# Shaping a nanobody against a fungal CFEM domain

The target is a CFEM domain-containing protein from Hypocreomycetidae: MHLTAAIVAFCAIAVSAQDLGGLPECAKPCFIDNFPKSGCSNPNDYSCLCQSKNYIEAVTGCVVQKCQGTDLLDARQWAAEKCKAAGHPI

The starting binder is a nanobody: QVQLVESGGGVVQAGGSLRLSCAASGSTDNIFWYAWYRQAPGNVRRLVAAIFVENGVTNYEDSVRGRFTISRDNAENTVSLQMNSLKPEDTAIYYCNVNLSSRSIFSLDESWGQGTQVTVSS

In silico complex, binder last:
């Protein structure tokens, strides 16, 4: 039973949080849960994410359903600025 | 591009109703959503209501929920805002807005009307 600690450490390294600071709370699951649809290897690589049609569509549909009022507009502003900053304004 | 013309603003007593209308013309096939915003003197422009073209989902600012109704007439490219139970705090310039892009919250491509004044007297 000598391998358990090393395996746990490896799994912790593989769980990279997506940096969603400033994004309204209602939208955060939309970005996180739809990352597997992106085809990207890094959840913070907006150069990749902003060119992924599947990710863009999935996150958009999710946010429209989950966010209301100013939270929806704040999520839109946040998302659009990420793609603009990555050189891929949509 | 898209041109937006608002109508229906005016002066009304507290507790009254108004219906705003916005006619869209031009390249309207790419509209993702219609929205109404308002700007009170000395304040930033804020969302009041939005309606999404594909599925008709509506969004409202909390302070207007239950009092205002956004609706869309697809045949006429017109969006309306029915405003009931008006309060002096609803006094503002009301702007029609469209998001014009690729069916995405990742876009800020939009057009604005010139605005229509709503004044609610106490």
């Amino acid at each position: 039973m000598h391998l358990t600690a090393a395996i746990v450490a490896f799994c912790a390294i593989a769980v990279s949080a997506q940096d969603l600071g400033g994004l309204p709370e209602c939208a955060k699951p939309c970005f996180i849960d739809n990352f597997p649809k992106s085809g990207c290897s890094n959840p913070n690589d907006y150069s990749c994410l902003c060119q992924s049609k599947n990710y863009i569509e999935a996150v958009t549909g999710c946010v429209v359903q989950k966010c209301q009022g100013t939270d929806l507009l704040d999520a839109r502003q946040w998302a659009a600025e990420k793609c603009k900053a990555a050189g891929h304004p949509i | 591009q898209v041109q937006l013309v608002e109508s229906g603003g005016g002066v009304v007593q507290a507790g009254g109703s108004l219906r705003l209308s916005c006619a869209a013309s031009g390249s309207t096939d790419n509209i993702f959503w219609y929205a109404w915003y308002r700007q009170a003197p000395g304040n930033v422009r804020r969302l009041v209501a939005a309606i999404f073209v594909e599925n008709g989902v509506t969004n409202y600012e909390d302070s207007v929920r239950g009092r205002f109704t956004i609706s869309r007439d697809n045949a006429e490219n017109t969006v309306s805002l029915q405003m009931n139970s008006l309060k002096p705090e609803d006094t503002a310039i009301y702007y029609c807005n469209v998001n014009l892009s690729s069916r995405s919250i990742f876009s800020l491509d939009e057009s604005w009307g010139q605005g229509t004044q709503v004044t609610v007297s106490s």

Every structure and outcome here is a computed prediction, untested by experiment. Numbering is sequential along each chain, with no antibody scheme applied.

The site is mostly helical. In the starting design, the binder's CDR3 loop places Phe106 in a hydrophobic pocket formed by target Phe31, Ile56, Val59, Ala79, Cys83 and Ile90. Binder Ile105 rests against target Thr60, Val63 and Arg76, and binder Glu110 forms a salt bridge with that arginine. CDR1, CDR2 and the framework cover the adjoining surface.

## S102D and S104G

Problem: We introduce S102D and S104G in CDR3. What happens to binding?

Solution: Predicted binding increases, and both replacements are kept. Binder Asp102 now grazes target Ile56, while Gly104 stays lightly in touch with target Ile56 and Thr60. Binder Asn59 and Arg103 gain hydrogen bonds to the target backbone. Glycine may help the loop settle, but neither replacement is tested alone.

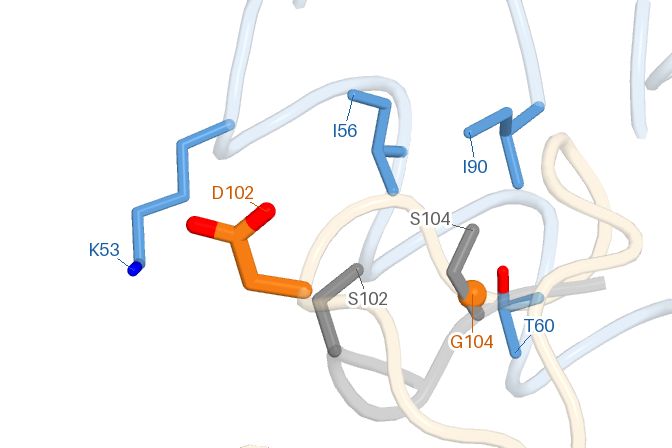
S102D and S104G, with old side chains in gray, new in orange, and target Lys53, Ile56, Thr60 and Ile90 in blue. Here and below, any dashes link polar atoms that lie close in one sampled model; the description keeps to bonds found in a majority of the models.

## L108S

Problem: Characterise the binding outcome of L108S in CDR3.

Solution: Impaired binding is predicted, so leucine stays. It lies against target Arg76, Gln77 and Ala80, whereas serine makes a backbone hydrogen bond with target Ile90. In this design, that bond apparently cannot repay the lost packing.

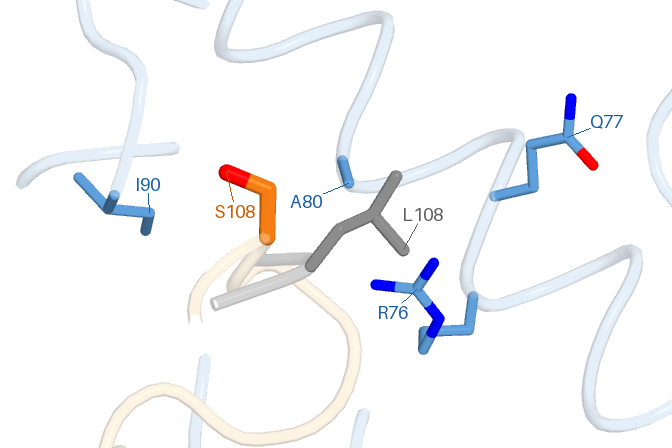
L108S beside target Arg76, Gln77, Ala80 and Ile90.

## F106Y

Problem: Tighter or looser binding after F106Y in CDR3?

Solution: Looser, by prediction, and phenylalanine stays. Tyrosine still occupies the pocket and reaches target Ile90, but loses target Tyr55 and Val59. Its hydroxyl probably suits this closely fitting, nonpolar space poorly.

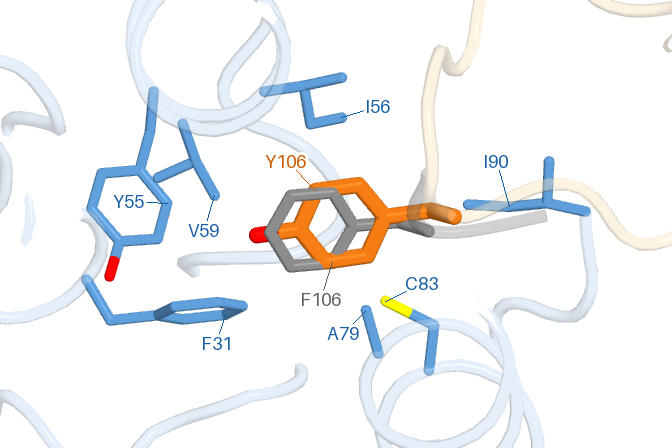
F106Y among target Phe31, Tyr55, Ile56, Val59, Ala79 and Cys83.

## E54K

Problem: Suppose we make E54K in CDR2. How does binding respond?

Solution: Computed binding increases, and lysine is carried forward. Binder Glu54 sits near another negative charge, target Glu57, whereas Lys54 forms a salt bridge with it. Turning repulsion into attraction is the likely benefit.

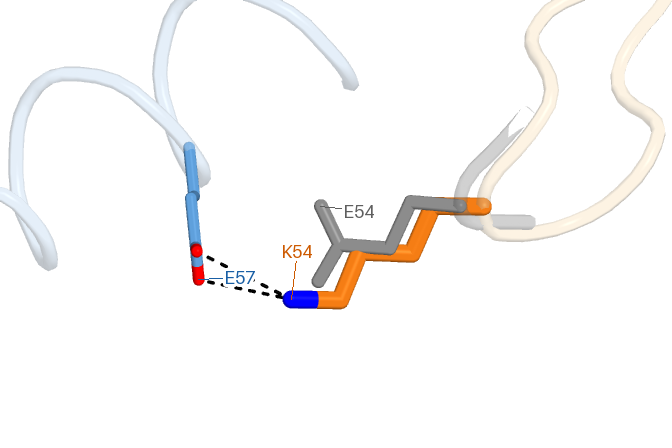
E54K beside target Glu57.

## L108S in the Lys54 design

Problem: With binder Lys54 in place, characterise the outcome of L108S.

Solution: Predicted binding is greatly impaired, and the variant is dropped. Serine only brushes target Arg76 and Ala80 and loses Gln77. Binder Ser107 gains a backbone hydrogen bond to target Arg76, yet this design also seems to depend on leucine's packing.

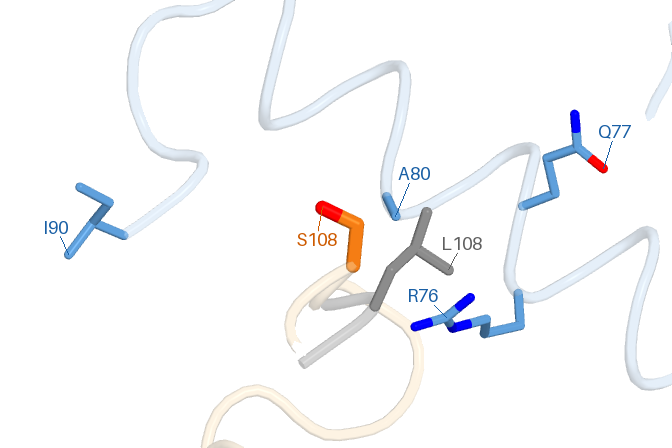
L108S with target Arg76, Gln77, Ala80 and Ile90.

## W33M

Problem: Is binding tighter or looser after W33M in CDR1?

Solution: Looser in the model, so tryptophan stays. Its broad ring spans target Val64, Leu72 and Arg76, while methionine reaches only Leu72. With these neighbours, the reduced coverage probably accounts for the loss.

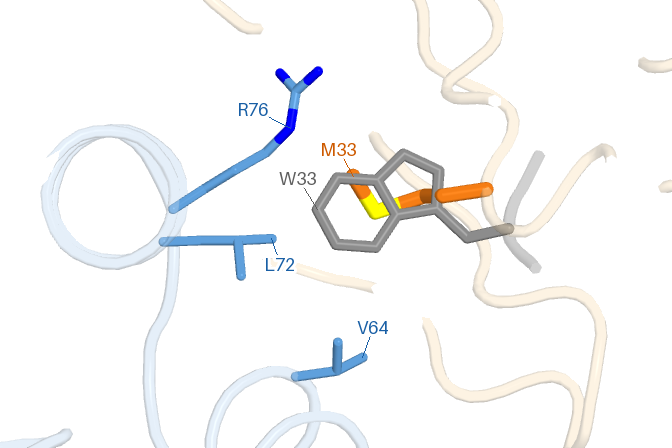
W33M against target Val64, Leu72 and Arg76.

## N99L

Problem: We introduce N99L in CDR3. What happens to binding?

Solution: Predicted binding decreases, and asparagine stays. Leucine exchanges a hydrogen bond to target Arg76 for nonpolar contact, while binder Val57, Ile105 and Phe106 each lose some packing. Either effect could contribute in this setting.

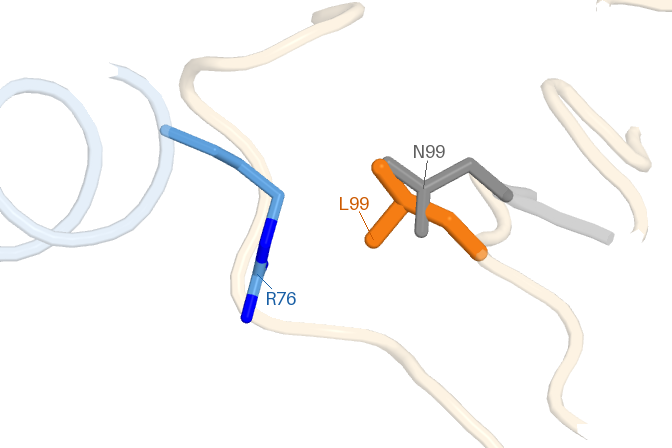
N99L beside target Arg76.

## W33P, R103W and L108V

Problem: Characterise the outcome of W33P in CDR1 with R103W and L108V in CDR3.

Solution: Severely impaired binding is predicted, and the variant is discarded. Beforehand, binder Trp33 and Leu108 both touch target Arg76, and binder Arg103 hydrogen-bonds to the backbone of target Pro89. The variant cannot be placed reliably, so its contacts are unknown. Proline may distort CDR1, but no single replacement can be blamed.

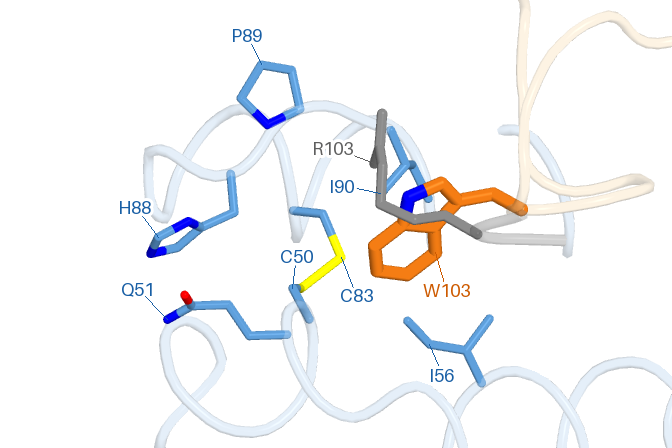
R103W near target Ile56, His88, Pro89 and Ile90.

## F52L, V57I and L108S

Problem: Tighter or looser after F52L and V57I in CDR2, together with L108S?

Solution: Tighter, as modelled, and this becomes the best design so far. Binder position 52 moves from target Thr60 to Gly61 and Val64, while binder Ile57 keeps target Gln65 but gives up Val64. The binder's framework Arg46 and Leu47 gain contacts with target Gly69.

Binder Ser108 again gives up most of leucine's packing. Because it is unfavorable alone, the CDR2 replacements plausibly compensate by reseating the binder, though their separate effects are unknown.

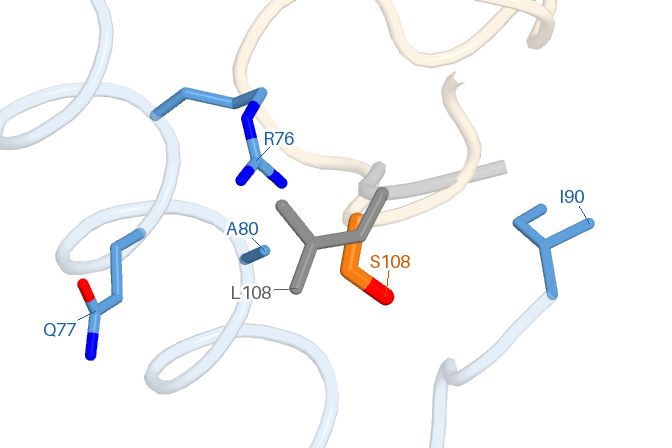
L108S facing target Arg76, Gln77, Ala80 and Ile90.

## K54E, I57L and S108L

Problem: Suppose we combine K54E and I57L in CDR2 with S108L in CDR3. What does binding do?

Solution: Predicted binding falls sharply, and none is kept. Binder Leu108 recovers its packing, but the salt bridge to target Glu57 disappears, as do the new framework contacts with target Gly69. Binder position 57 shifts from target Gln65 to Gly61. Given the E54K result, the charge reversal probably contributes.

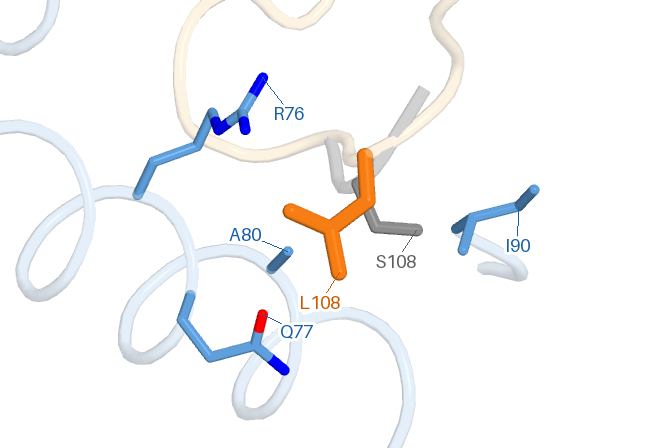
S108L beside target Arg76, Gln77, Ala80 and Ile90.

## R103M, S108P and E110D

Problem: Characterise binding after R103M, S108P and E110D, all in CDR3.

Solution: Modelled binding is greatly impaired, so the variant is set aside. Binder Arg103 touches target Ile56, His88 and Ile90, whereas methionine meets only Cys83. Binder Pro108 contacts target Ala80, and binder Asp110 preserves the salt bridge to target Arg76. Lost arginine contacts or a proline-stiffened loop could be responsible.

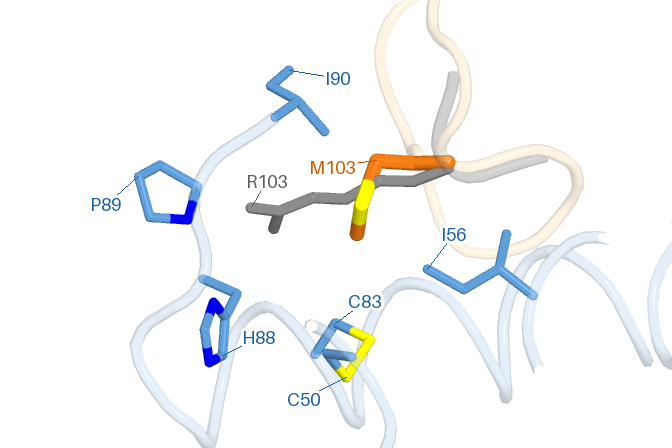
R103M near target Ile56, Cys83, His88 and Ile90.

## I57P, N59R and F106G

Problem: Tighter or looser with I57P and N59R in CDR2 plus F106G in CDR3?

Solution: Much looser, by prediction, and nothing is carried forward. No dependable arrangement emerges. Glycine removes the ring that fills the pocket, while arginine displaces an asparagine hydrogen-bonded to the backbone of target Val64 and Cys67. Both losses may matter, as may proline's constraint on CDR2.

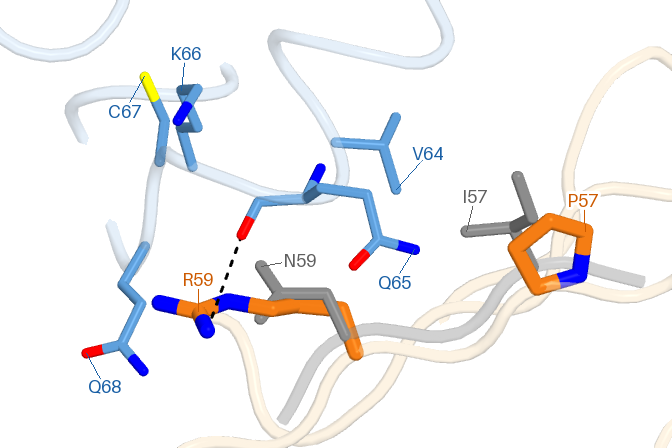
I57P and N59R along target Val64 to Gln68.

## N59R, D102N and S108R

Problem: We introduce N59R in CDR2 with D102N and S108R in CDR3. What happens?

Solution: Predicted binding drops steeply, and the variant is rejected. Its position on the target is uncertain. Binder Asp102 and Ser108 make only light contact beforehand, so losing Asn59's hydrogen bonds is a reasonable suspect. Binder Arg108 might also repel target Arg76.

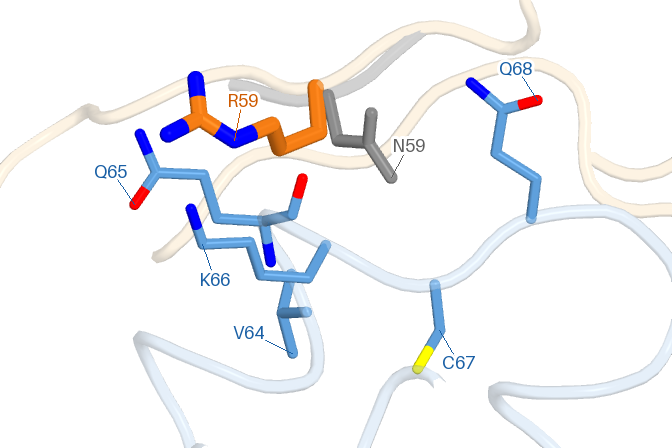
N59R overlaid on the earlier design's pose, along target Val64 to Gln68.

## F106L

Problem: Characterise the binding outcome of F106L in CDR3.

Solution: Severely impaired binding is expected, so phenylalanine stays. Its ring touches target Phe31, Tyr55, Ile56, Val59, Ala79 and Cys83; with leucine, no trustworthy complex is found. Since leucine is also hydrophobic, the pocket appears to need the ring's size and flat shape.

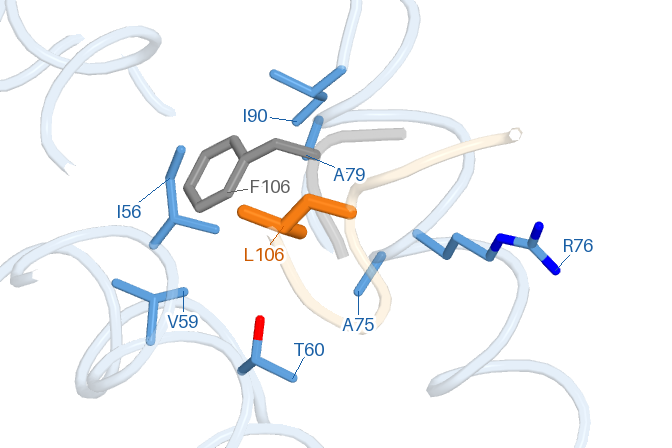
F106L among target Ile56, Val59, Thr60 and Ala79.

## K54S, F106I and S108W

Problem: Tighter or looser after K54S in CDR2 with F106I and S108W in CDR3?

Solution: Far looser in the prediction, and the best design so far stands. The new contacts cannot be assigned. The variant removes both the charge partner of target Glu57 and the pocket's ring, while adding bulk at binder position 108. F106L suggests that losing the ring could be enough.

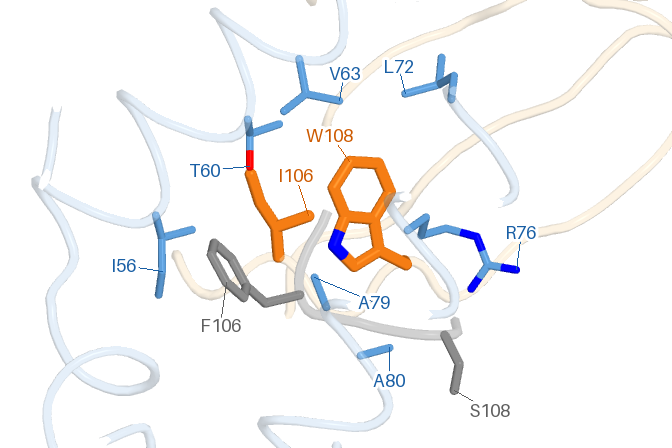
F106I and S108W overlaid on the earlier design's pose, near target Ile56, Arg76, Ala79 and Ala80.

## W33M, N99L and S101G

Problem: We combine W33M in CDR1 with N99L and S101G in CDR3. What happens to binding?

Solution: Predicted binding increases, and all three are kept. Binder Met33 retains only target Val64 from tryptophan's wider footprint. Binder Leu99 lies against target Arg76, which asparagine only skims in this design, and binder Asn97 gains a hydrogen bond to that arginine. Binder position 101 has no lasting target contact before or after.

W33M and N99L each fare worse alone in an earlier design. Glycine's flexibility, cooperation between the replacements or the altered CDR2 might explain the reversal; the contacts do not settle it.

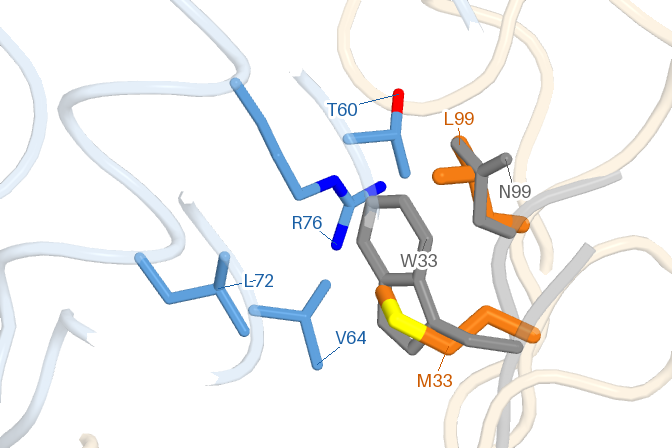
W33M and N99L with target Thr60, Val64, Leu72 and Arg76.

## L99F and S108N

Problem: Characterise binding after L99F and S108N in CDR3.

Solution: Predicted binding is essentially unchanged, and neither is adopted. Binder Phe99 extends to target Leu72 and Leu73, and binder Asn108 hydrogen-bonds to target Arg76. However, binder Asn97 loses its bond to that arginine, and binder Asn59 and Ile105 shed some packing. Gains and losses seem to cancel.

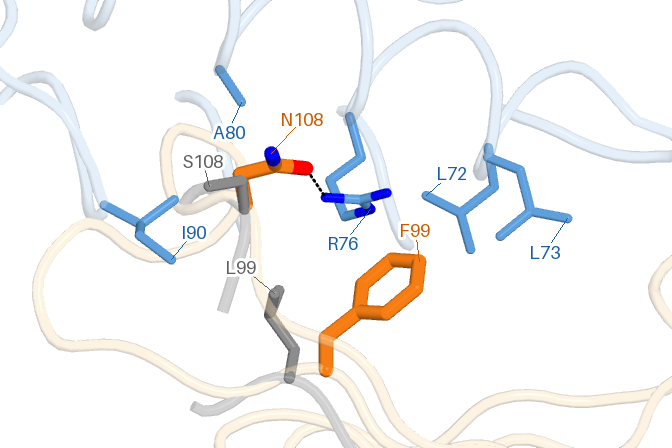
L99F and S108N near target Leu72, Leu73, Arg76, Ala80 and Ile90.

## N59Q, I105W and S107W

Problem: Tighter or looser after N59Q in CDR2 with I105W and S107W in CDR3?

Solution: Much looser, as computed, and the variant is dropped. Its placement is too uncertain to reveal contacts. Binder Ile105 already fits among target Phe31, Thr60, Val63, Arg76 and Ala79, so tryptophan there and at the lightly engaged Ser107 may crowd the loop. Glutamine may also be too long to reproduce binder Asn59's hydrogen bonds.

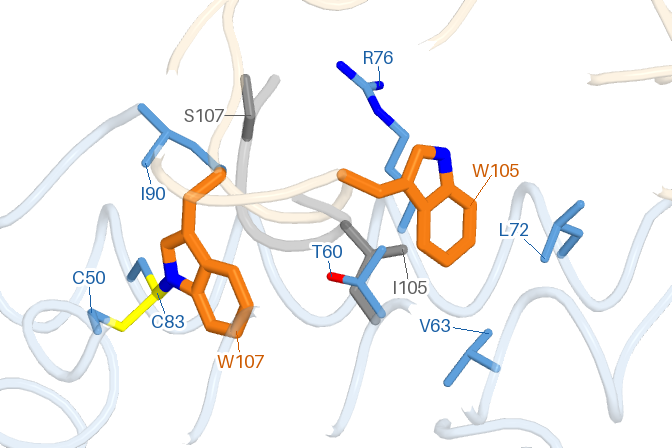
I105W and S107W near target Thr60, Val63, Arg76 and Ile90.

## What this target wants from a binder

The best design overall comes from the W33M, N99L and S101G variant: QVQLVESGGGVVQAGGSLRLSCAASGSTDNIFMYAWYRQAPGNVRRLVAAILVKNGITNYEDSVRGRFTISRDNAENTVSLQMNSLKPEDTAIYYCNVLLGDRGIFSSDESWGQGTQVTVSS

It also carries F52L, E54K, V57I, S102D, S104G and L108S. It is predicted to bind far better than the start, with a confidently modelled interface.

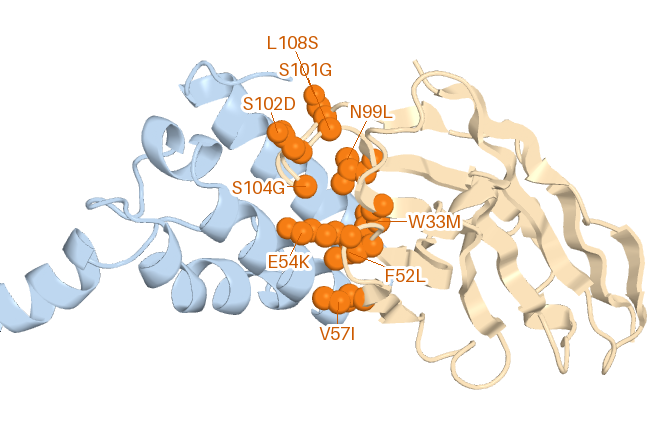
The final complex, with the target pale blue, the binder pale orange and side chains that differ from the start as orange spheres.

The predictions most clearly favor phenylalanine at binder position 106, filling the hydrophobic pocket, and lysine at 54, opposite target Glu57. Single replacements support both. Binder Ile105 supplies compact hydrophobic packing, Asn59 and Arg103 hydrogen-bond to the target backbone, and Glu110 pairs with target Arg76, although these are changed only in combinations.

Elsewhere in the binder, the predictions favor sets of residues: aliphatic Leu52 and Ile57 with small Ser108, nonpolar Met33 and Leu99 with Gly101, and Asp102 with Gly104. L108S, W33M and N99L each lower predicted binding when tried alone, so they are best kept with their partners.

The predictions argue against shrinking binder Phe106, adding a hydroxyl to it, or placing a negative charge opposite target Glu57. Less directly, they also disfavor replacing binder Asn59 and introducing prolines or extra tryptophans into the contacting loops.